Side-chain swaps in a nanobody against a helix-turn-helix regulator

The target is a helix-turn-helix transcriptional regulator from Nocardioidaceae.

Target sequence: MSHALPPHRSEDALRLDETDLQILRLISEGVTVDGAARRVSLSERTVRRRLSSIATEMGVGTTIEAVVTAVRRGLI

Starting nanobody, numbered sequentially along the chain: QVQLQESGGGLVQAGDSLRLSCTTSGSTSSIFLVGWFRQAPGEEREFGASIIRSGRTNYADSVKGRFTISRDNAKNTVYLQMNSLKAEDTAVYYCAAALKINGLILINQQYWGQGTQVTVSS

Predicted starting complex, target first:
């Protein structure tokens, strides 16, 4: 018995790690993507990729909408 | 799997206080966030307040300063202290939990209570 949950159930879950939450919080506070990247020790390209993935997972089209969604769900 | 049970709702006058309770059971060690949400008739459900595993709290602007969320881990209970209630606070209040499993917060697999009615008369 290798896993309690099948992989496809994990793929259907909207999943964020703690770094994703920190990026969203920084953006919500008016920090630029470049500034957020420095603070979480990732490249700006990586932060943009994470923000795009977050928006997709939330079913929205923009970073601003993702921030609003995170606030409305009590995550930040 | 987590179950949530709200209690403490009722009919009160504007200006009164109420305390809601959300008791959690099941896989409670996986809970990352417990939040209170509310839905007034004809409106969409809206966020009120939340507390995450670290103890950080978040509040909607409409309740900030009047509502306080807190947690008693020994009782697996999250409280919403509601002070200075207004007619606009009338709603069904739901508690909900999001889990964290293997370092990932599962925000589309939320567990919800059945709701408790809060009615604030003028």
């Amino acid at each position: 018995m290798s896993h309690a949950l099948p992989p496809h159930r994990s793929e259907d879950a909207l999943r964020l790690d703690e770094t994703d939450l920190q990026i969203l919080r920084l953006i919500s506070e008016g920090v630029t993507v470049d500034g957020a990247a420095r603070r979480v020790s990732l490249s700006e390209r990586t932060v943009r990729r994470r923000l795009s993935s977050i928006a997709t997972e939330m079913g929205v089209g923009t970073t601003i909408e993702a921030v609003v969604t995170a606030v409305r769900r009590g995550l930040i | 799997q987590v179950q949530l049970q709200e209690s403490g709702g009722g009919l009160v006058q504007a200006g009164d206080s109420l305390r809601l309770s959300c008791t959690t059971s099941g896989s409670t060690s996986s809970i990352f966030l417990v939040g209170w949400f509310r839905q007034a008739p004809g409106e969409e459900r809206e966020f009120g307040a939340s507390i995450i595993r670290s103890g950080r709290t978040n509040y909607a602007d409409s309740v900030k300063g009047r509502f306080t969320i807190s947690r008693d881990n020994a009782k697996n209970t999250v409280y919403l202290q509601m002070n200075s209630l207004k007619a606009e606070d009338t709603a069904v209040y739901y508690c909900a939990a999001a889990l964290k499993i293997n370092g990932l917060i599962l925000i589309n697999q939320q567990y919800w209570g059945q709701g408790t009615q809060v009615t604030v008369s003028s």

All structures and binding changes here were computed by a model, not measured.

The first mutant carried N108W in CDR3 and was predicted to perform far worse against the target than the starting design. N108 had hydrogen-bonded to the backbone of target D12 and rested against A13 and L14. With tryptophan, the model could not place the nanobody reliably. The large ring probably did not fit where a small polar group had met the target's loop, and the swap was dropped.

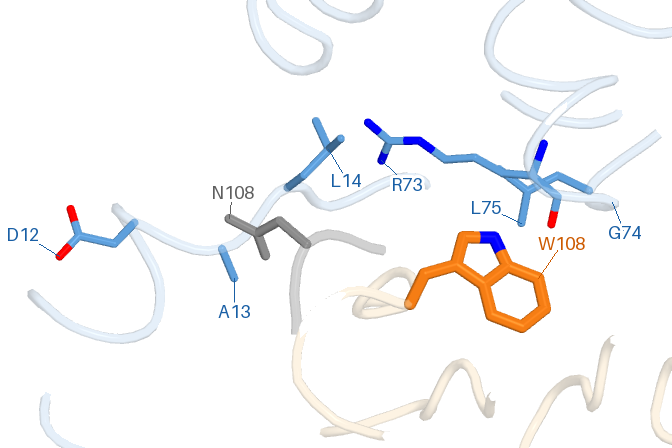
N108W overlaid on the earlier pose near target D12, A13 and L14, with the old side chain gray, the new one orange and target residues blue. The close-ups each come from a single predicted structure, whose polar contacts are dashed; the discussion ignores those that don't recur across predictions.

For Q110F, also in CDR3, the computed result was much tighter binding. Glutamine had only grazed target R73, and phenylalanine did the same. An aromatic ring can lie favorably against arginine, but so faint a contact does not explain the gain. This mutant became the working design.

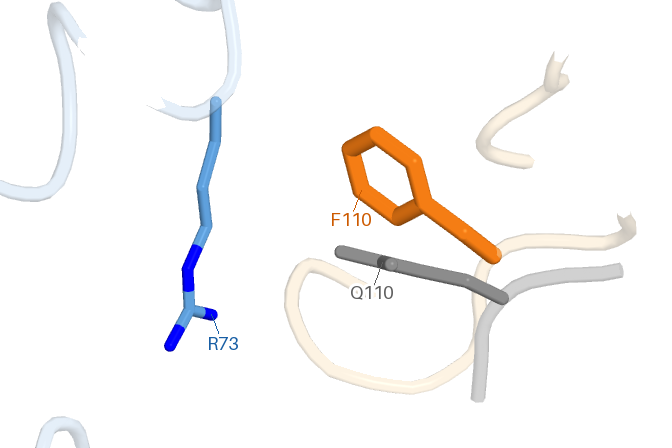
Q110F beside target R73.

The next mutant combined S50P in CDR2 with L104I and L106A in CDR3, and the model indicated a greatly weakened interface. S50 had hydrogen-bonded to the backbone of target G74, while L104 lay against target R15 and D17, and L106 against R15. No dependable pose emerged. Proline lacks serine's hydroxyl and alanine offers little surface, but the swaps could not be judged separately. None was kept.

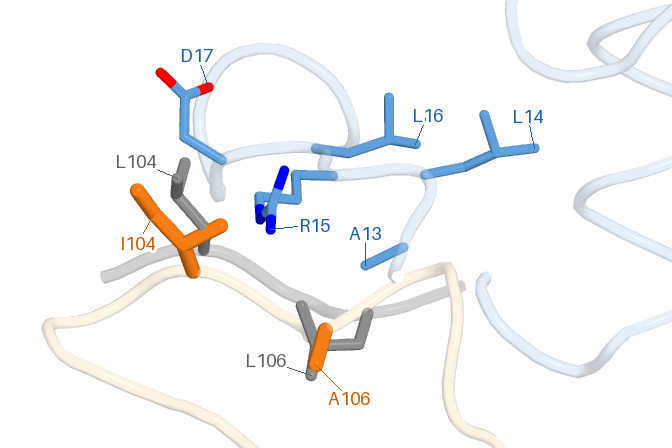
L104I and L106A overlaid on the earlier pose, along target A13 to D17.

After I105F in CDR3, predicted affinity fell sharply. I105 had formed a backbone-to-backbone hydrogen bond with target L16 and set its side chain against L21. The mutant had no trustworthy placement, which suggests that being hydrophobic was not enough and that shape mattered here. Isoleucine stayed.

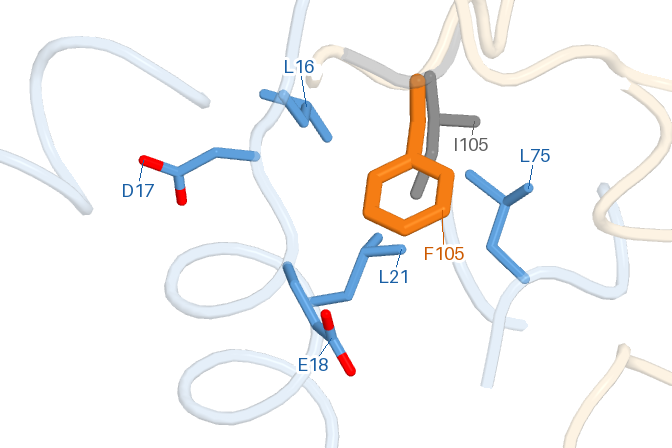
I105F with target L16, D17, E18, L21 and L75.

With F32V and L33E in CDR1 and L106I in CDR3, expected affinity trailed far behind that of the working design. F32 had touched target L21, L33 had covered G74 and L75, and L106 had met R15. The binding arrangement became uncertain. Shrinking one hydrophobic side chain and putting a charge beside a target leucine were both plausible costs, though neither was isolated. All three swaps were discarded.

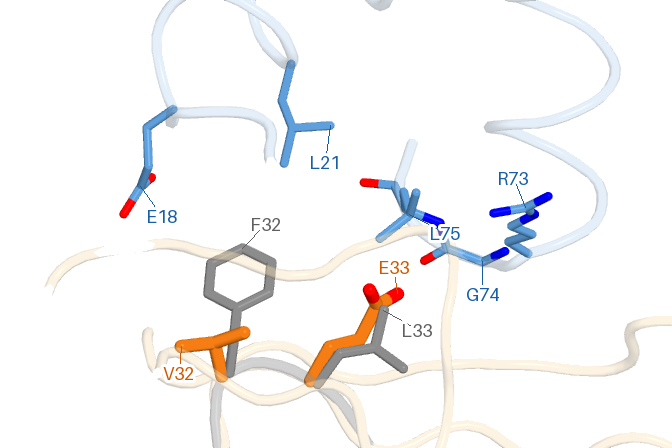
F32V and L33E overlaid on the earlier pose near target E18, L21, G74 and L75.

Against the target, the I105V mutant was predicted to perform on par with the working design. Valine preserved both the backbone bond to target L16 and the contact with L21. Like isoleucine, it branches at the beta carbon and favors an extended backbone, which may explain why it was tolerated. Without a gain, it was not adopted.

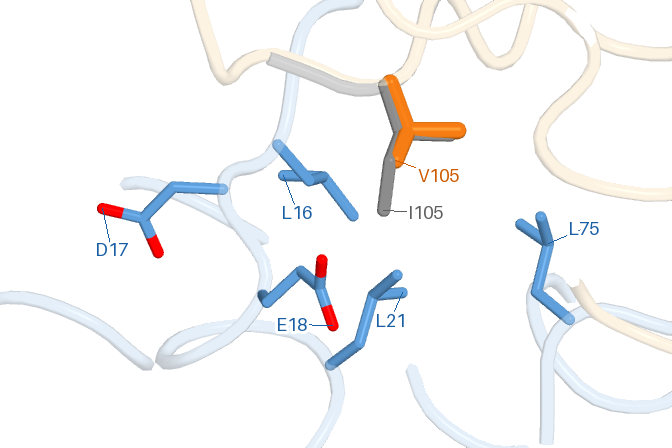
I105V among target L16, D17, E18, L21 and L75.

For R53S in CDR2 together with N108D and Q109K in CDR3, the calculation gave tighter binding. Position 53 had no persistent target contact before or after. In the working design, N108 lay against target A13 and L14 and hydrogen-bonded to the L14 backbone, and the similarly sized aspartate kept these contacts. Q109 had touched target D12 and bonded to its backbone, whereas lysine leaned on A13 instead. The nanobody's I105 also gained contact with target E18. No single swap could be credited, and all three entered the working design.

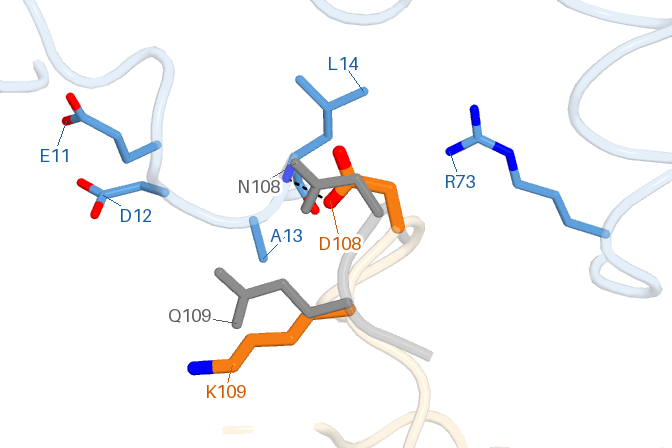
N108D and Q109K beside target E11, D12, A13, L14 and R73.

The model suggested that I52L in CDR2 left the interface about as strong as before. Isoleucine had made no lasting contact, and leucine merely brushed target R25, G74 and L75. Such glancing contacts probably buried too little surface to matter, and the working design kept I52.

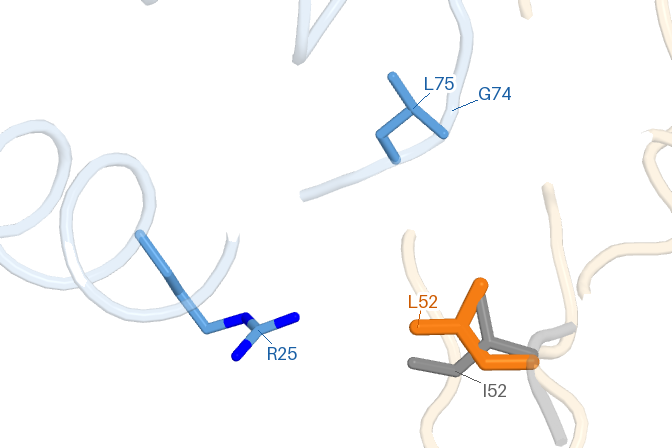
I52L near target R25, G74 and L75.

Predicted affinity after T57I, another CDR2 swap, was essentially unchanged. Neither threonine nor isoleucine engaged the target consistently, so the added hydrophobic surface had no evident partner. Elsewhere, the nanobody's K109 lost its contact with target A13 at no apparent cost. The swap was not carried forward.

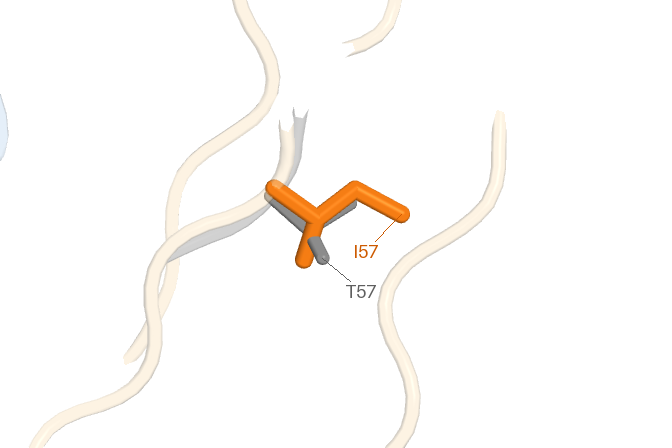
T57I, with no target residue close enough to be drawn.

The modelled affinity conferred by N58S in CDR2 fell well short of the working design's. Asparagine had hydrogen-bonded to the backbone of target G74 and lain against I76, the target's terminal residue. Serine bonded to the I76 backbone instead and lost both original contacts. The shorter side chain apparently could not replace the amide's reach and surface, so N58 remained.

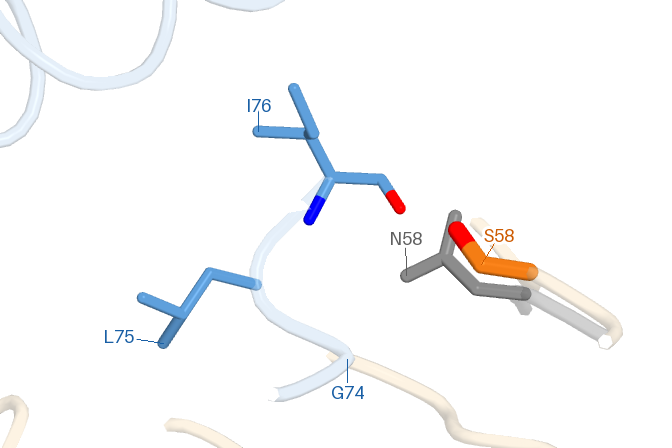
N58S next to target G74, L75 and I76.

A mutant with R56V in CDR2 and I105M and L106E in CDR3 was predicted to perform much worse than the working design. R56 had formed a salt bridge with target E29 while lying against the like-charged R25. I105 had contacted target L16, E18 and L21, and L106 had touched A13 and R15. The model settled on no reliable complex. Valine would remove the possible repulsion but also the salt bridge, and methionine lacks beta branching. The cause remained unresolved, and the swaps were dropped.

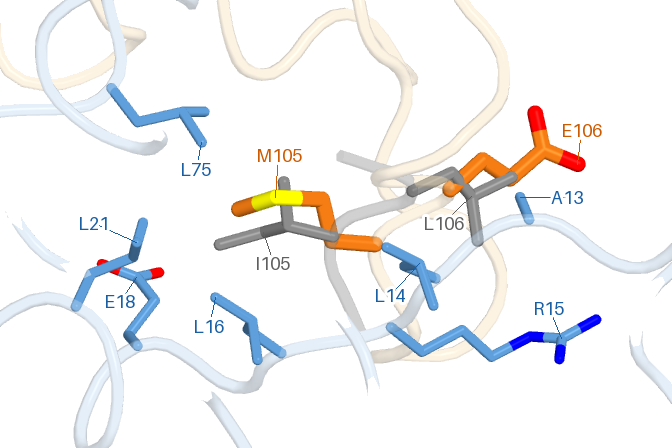
I105M and L106E overlaid on the earlier pose near target A13, R15, L16, E18 and L21.

The computed result for I105L alone was far weaker binding. Isoleucine had held the backbone bond to target L16 and touched E18 and L21, but leucine yielded no credible pose. The two have the same atoms and differ in where they branch. Since valine was tolerated and phenylalanine was not, beta branching is the likeliest requirement, perhaps because it steadies the backbone pairing. I105 was retained.

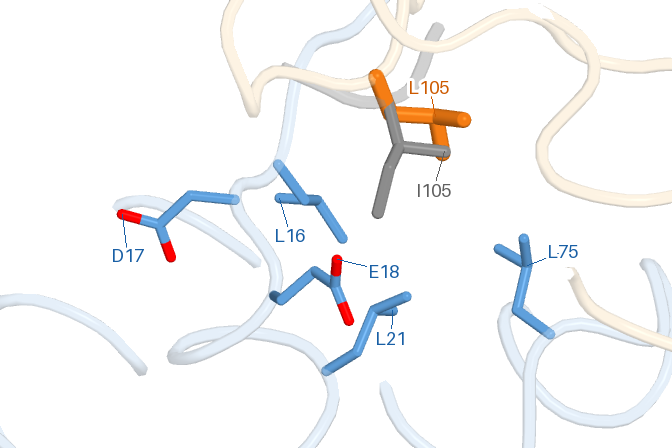
I105L overlaid on the earlier pose among target L16, D17, E18, L21 and L75.

With I52A in CDR2 and K100S and L106I in CDR3, the modelled interface weakened greatly. Position 52 still had no regular contact. K100 had formed a salt bridge with target E18, which serine did not reach, and isoleucine at 106 kept target A13 but lost R15. The nanobody also lost the contacts of L33 with target G74, framework F47 with R72, and K109 with A13. The missing salt bridge is a reasonable suspect, though it was not tested alone. The working design stayed as it was.

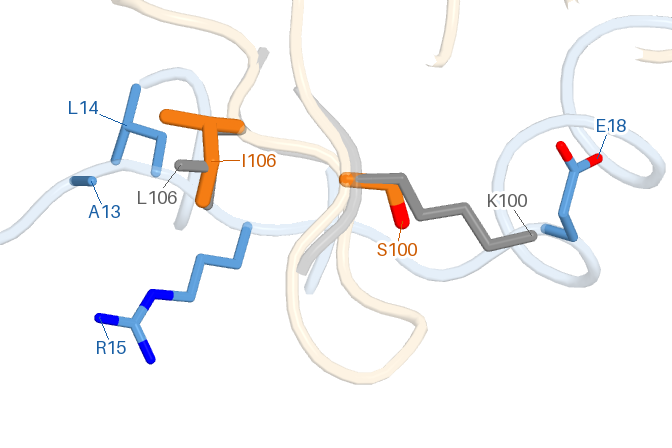
K100S and L106I with target A13, L14, R15 and E18.

After F32L in CDR1 and I107L and K109H in CDR3, expected affinity was greatly reduced. I107 had nestled among target L14, L16, M58 and L75, with its backbone hydrogen-bonded to the L14 backbone and to R73. F32 had covered target E18 and L21, and K109 had touched A13. The mutant could not be positioned with confidence. Losing beta branching at 107 may have hurt as it seemed to at 105, but the other swaps could also be responsible. None was adopted.

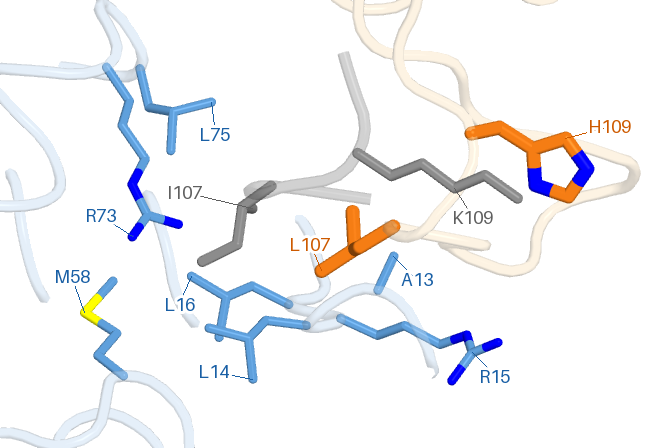
I107L and K109H overlaid on the earlier pose near target A13, L14, L16, M58, R73 and L75.

The affinity predicted for L33Y in CDR1 lagged far behind the working design's. Tyrosine kept leucine's contacts with target G74 and L75, and added contact with R73 and a hydrogen bond to its backbone. Around it, nanobody F47 gained target R73 while framework F37 lost it. Nanobody N58 traded its close fit against target I76 for a bond to that residue's backbone, and K109 lost target A13. The larger ring may have nudged its neighbors out of place, outweighing the new bonds. Leucine was kept.

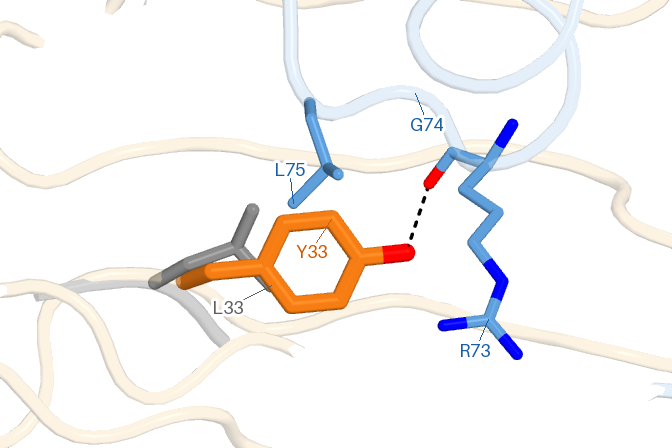
L33Y against target R73, G74 and L75.

Against the target, the S50E mutant in CDR2 was predicted to perform far worse than the working design. Serine had sat against target G74 and hydrogen-bonded to its backbone, while glutamate left the pose unresolved. A longer, charged side chain probably lacked room there and could not donate a hydrogen bond as the hydroxyl can. The swap was discarded.

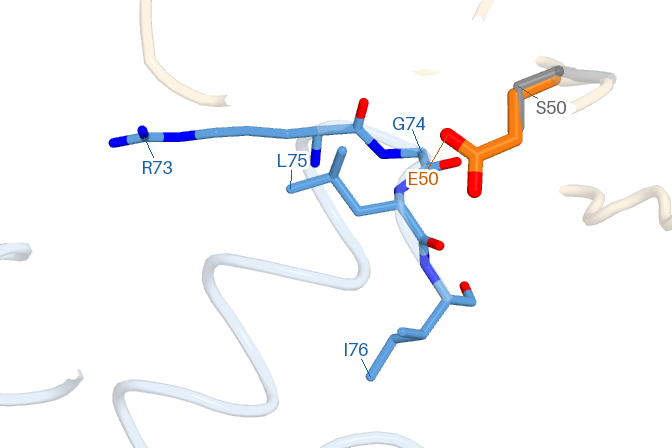
S50E overlaid on the earlier pose beside target R73, G74, L75 and I76.

The best design overall carried R53S, N108D, Q109K and Q110F. It was predicted to bind far better than the starting nanobody, although confidence in its modelled interface was only moderate.

Final nanobody: QVQLQESGGGLVQAGDSLRLSCTTSGSTSSIFLVGWFRQAPGEEREFGASIISSGRTNYADSVKGRFTISRDNAKNTVYLQMNSLKAEDTAVYYCAAALKINGLILIDKFYWGQGTQVTVSS

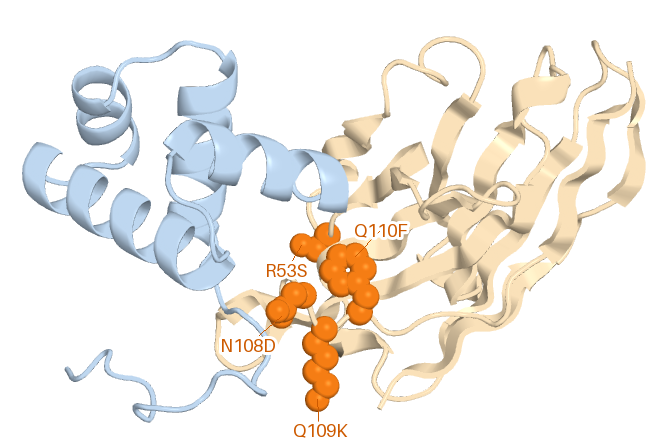
The whole final complex, with the target pale blue, the nanobody pale orange and side chains that differ from the start as orange spheres.

For this target, the predictions favor a CDR3 that pairs its backbone with target L14 and L16 through binder positions 107 and 105. They favor a beta-branched hydrophobic residue, isoleucine or valine, at 105 and a compact polar one, asparagine or aspartate, at 108. Phenylalanine at 110 gave the clearest predicted gain, for reasons the contacts did not reveal. Around target G74 to I76, they favor the binder's small hydroxyl at S50, amide at N58 and medium-sized hydrophobic side chain at L33.

Other binder contacts look worth preserving, on weaker evidence because they were changed only in combination or not at all. These include I107 in its hydrophobic pocket, F32 on target L21, L104 and L106 along target R15, framework F37 and F47 on target R72 to G74, and the salt bridges from K100 and R56 to target E18 and E29. Binder positions 52 and 57 tolerated a modest swap without benefit. The predictions argue against bulky rings at binder positions 33, 105 and 108, leucine at 105, glutamate at 50 and shortening N58 to serine, even where a swap offers a new hydrogen bond.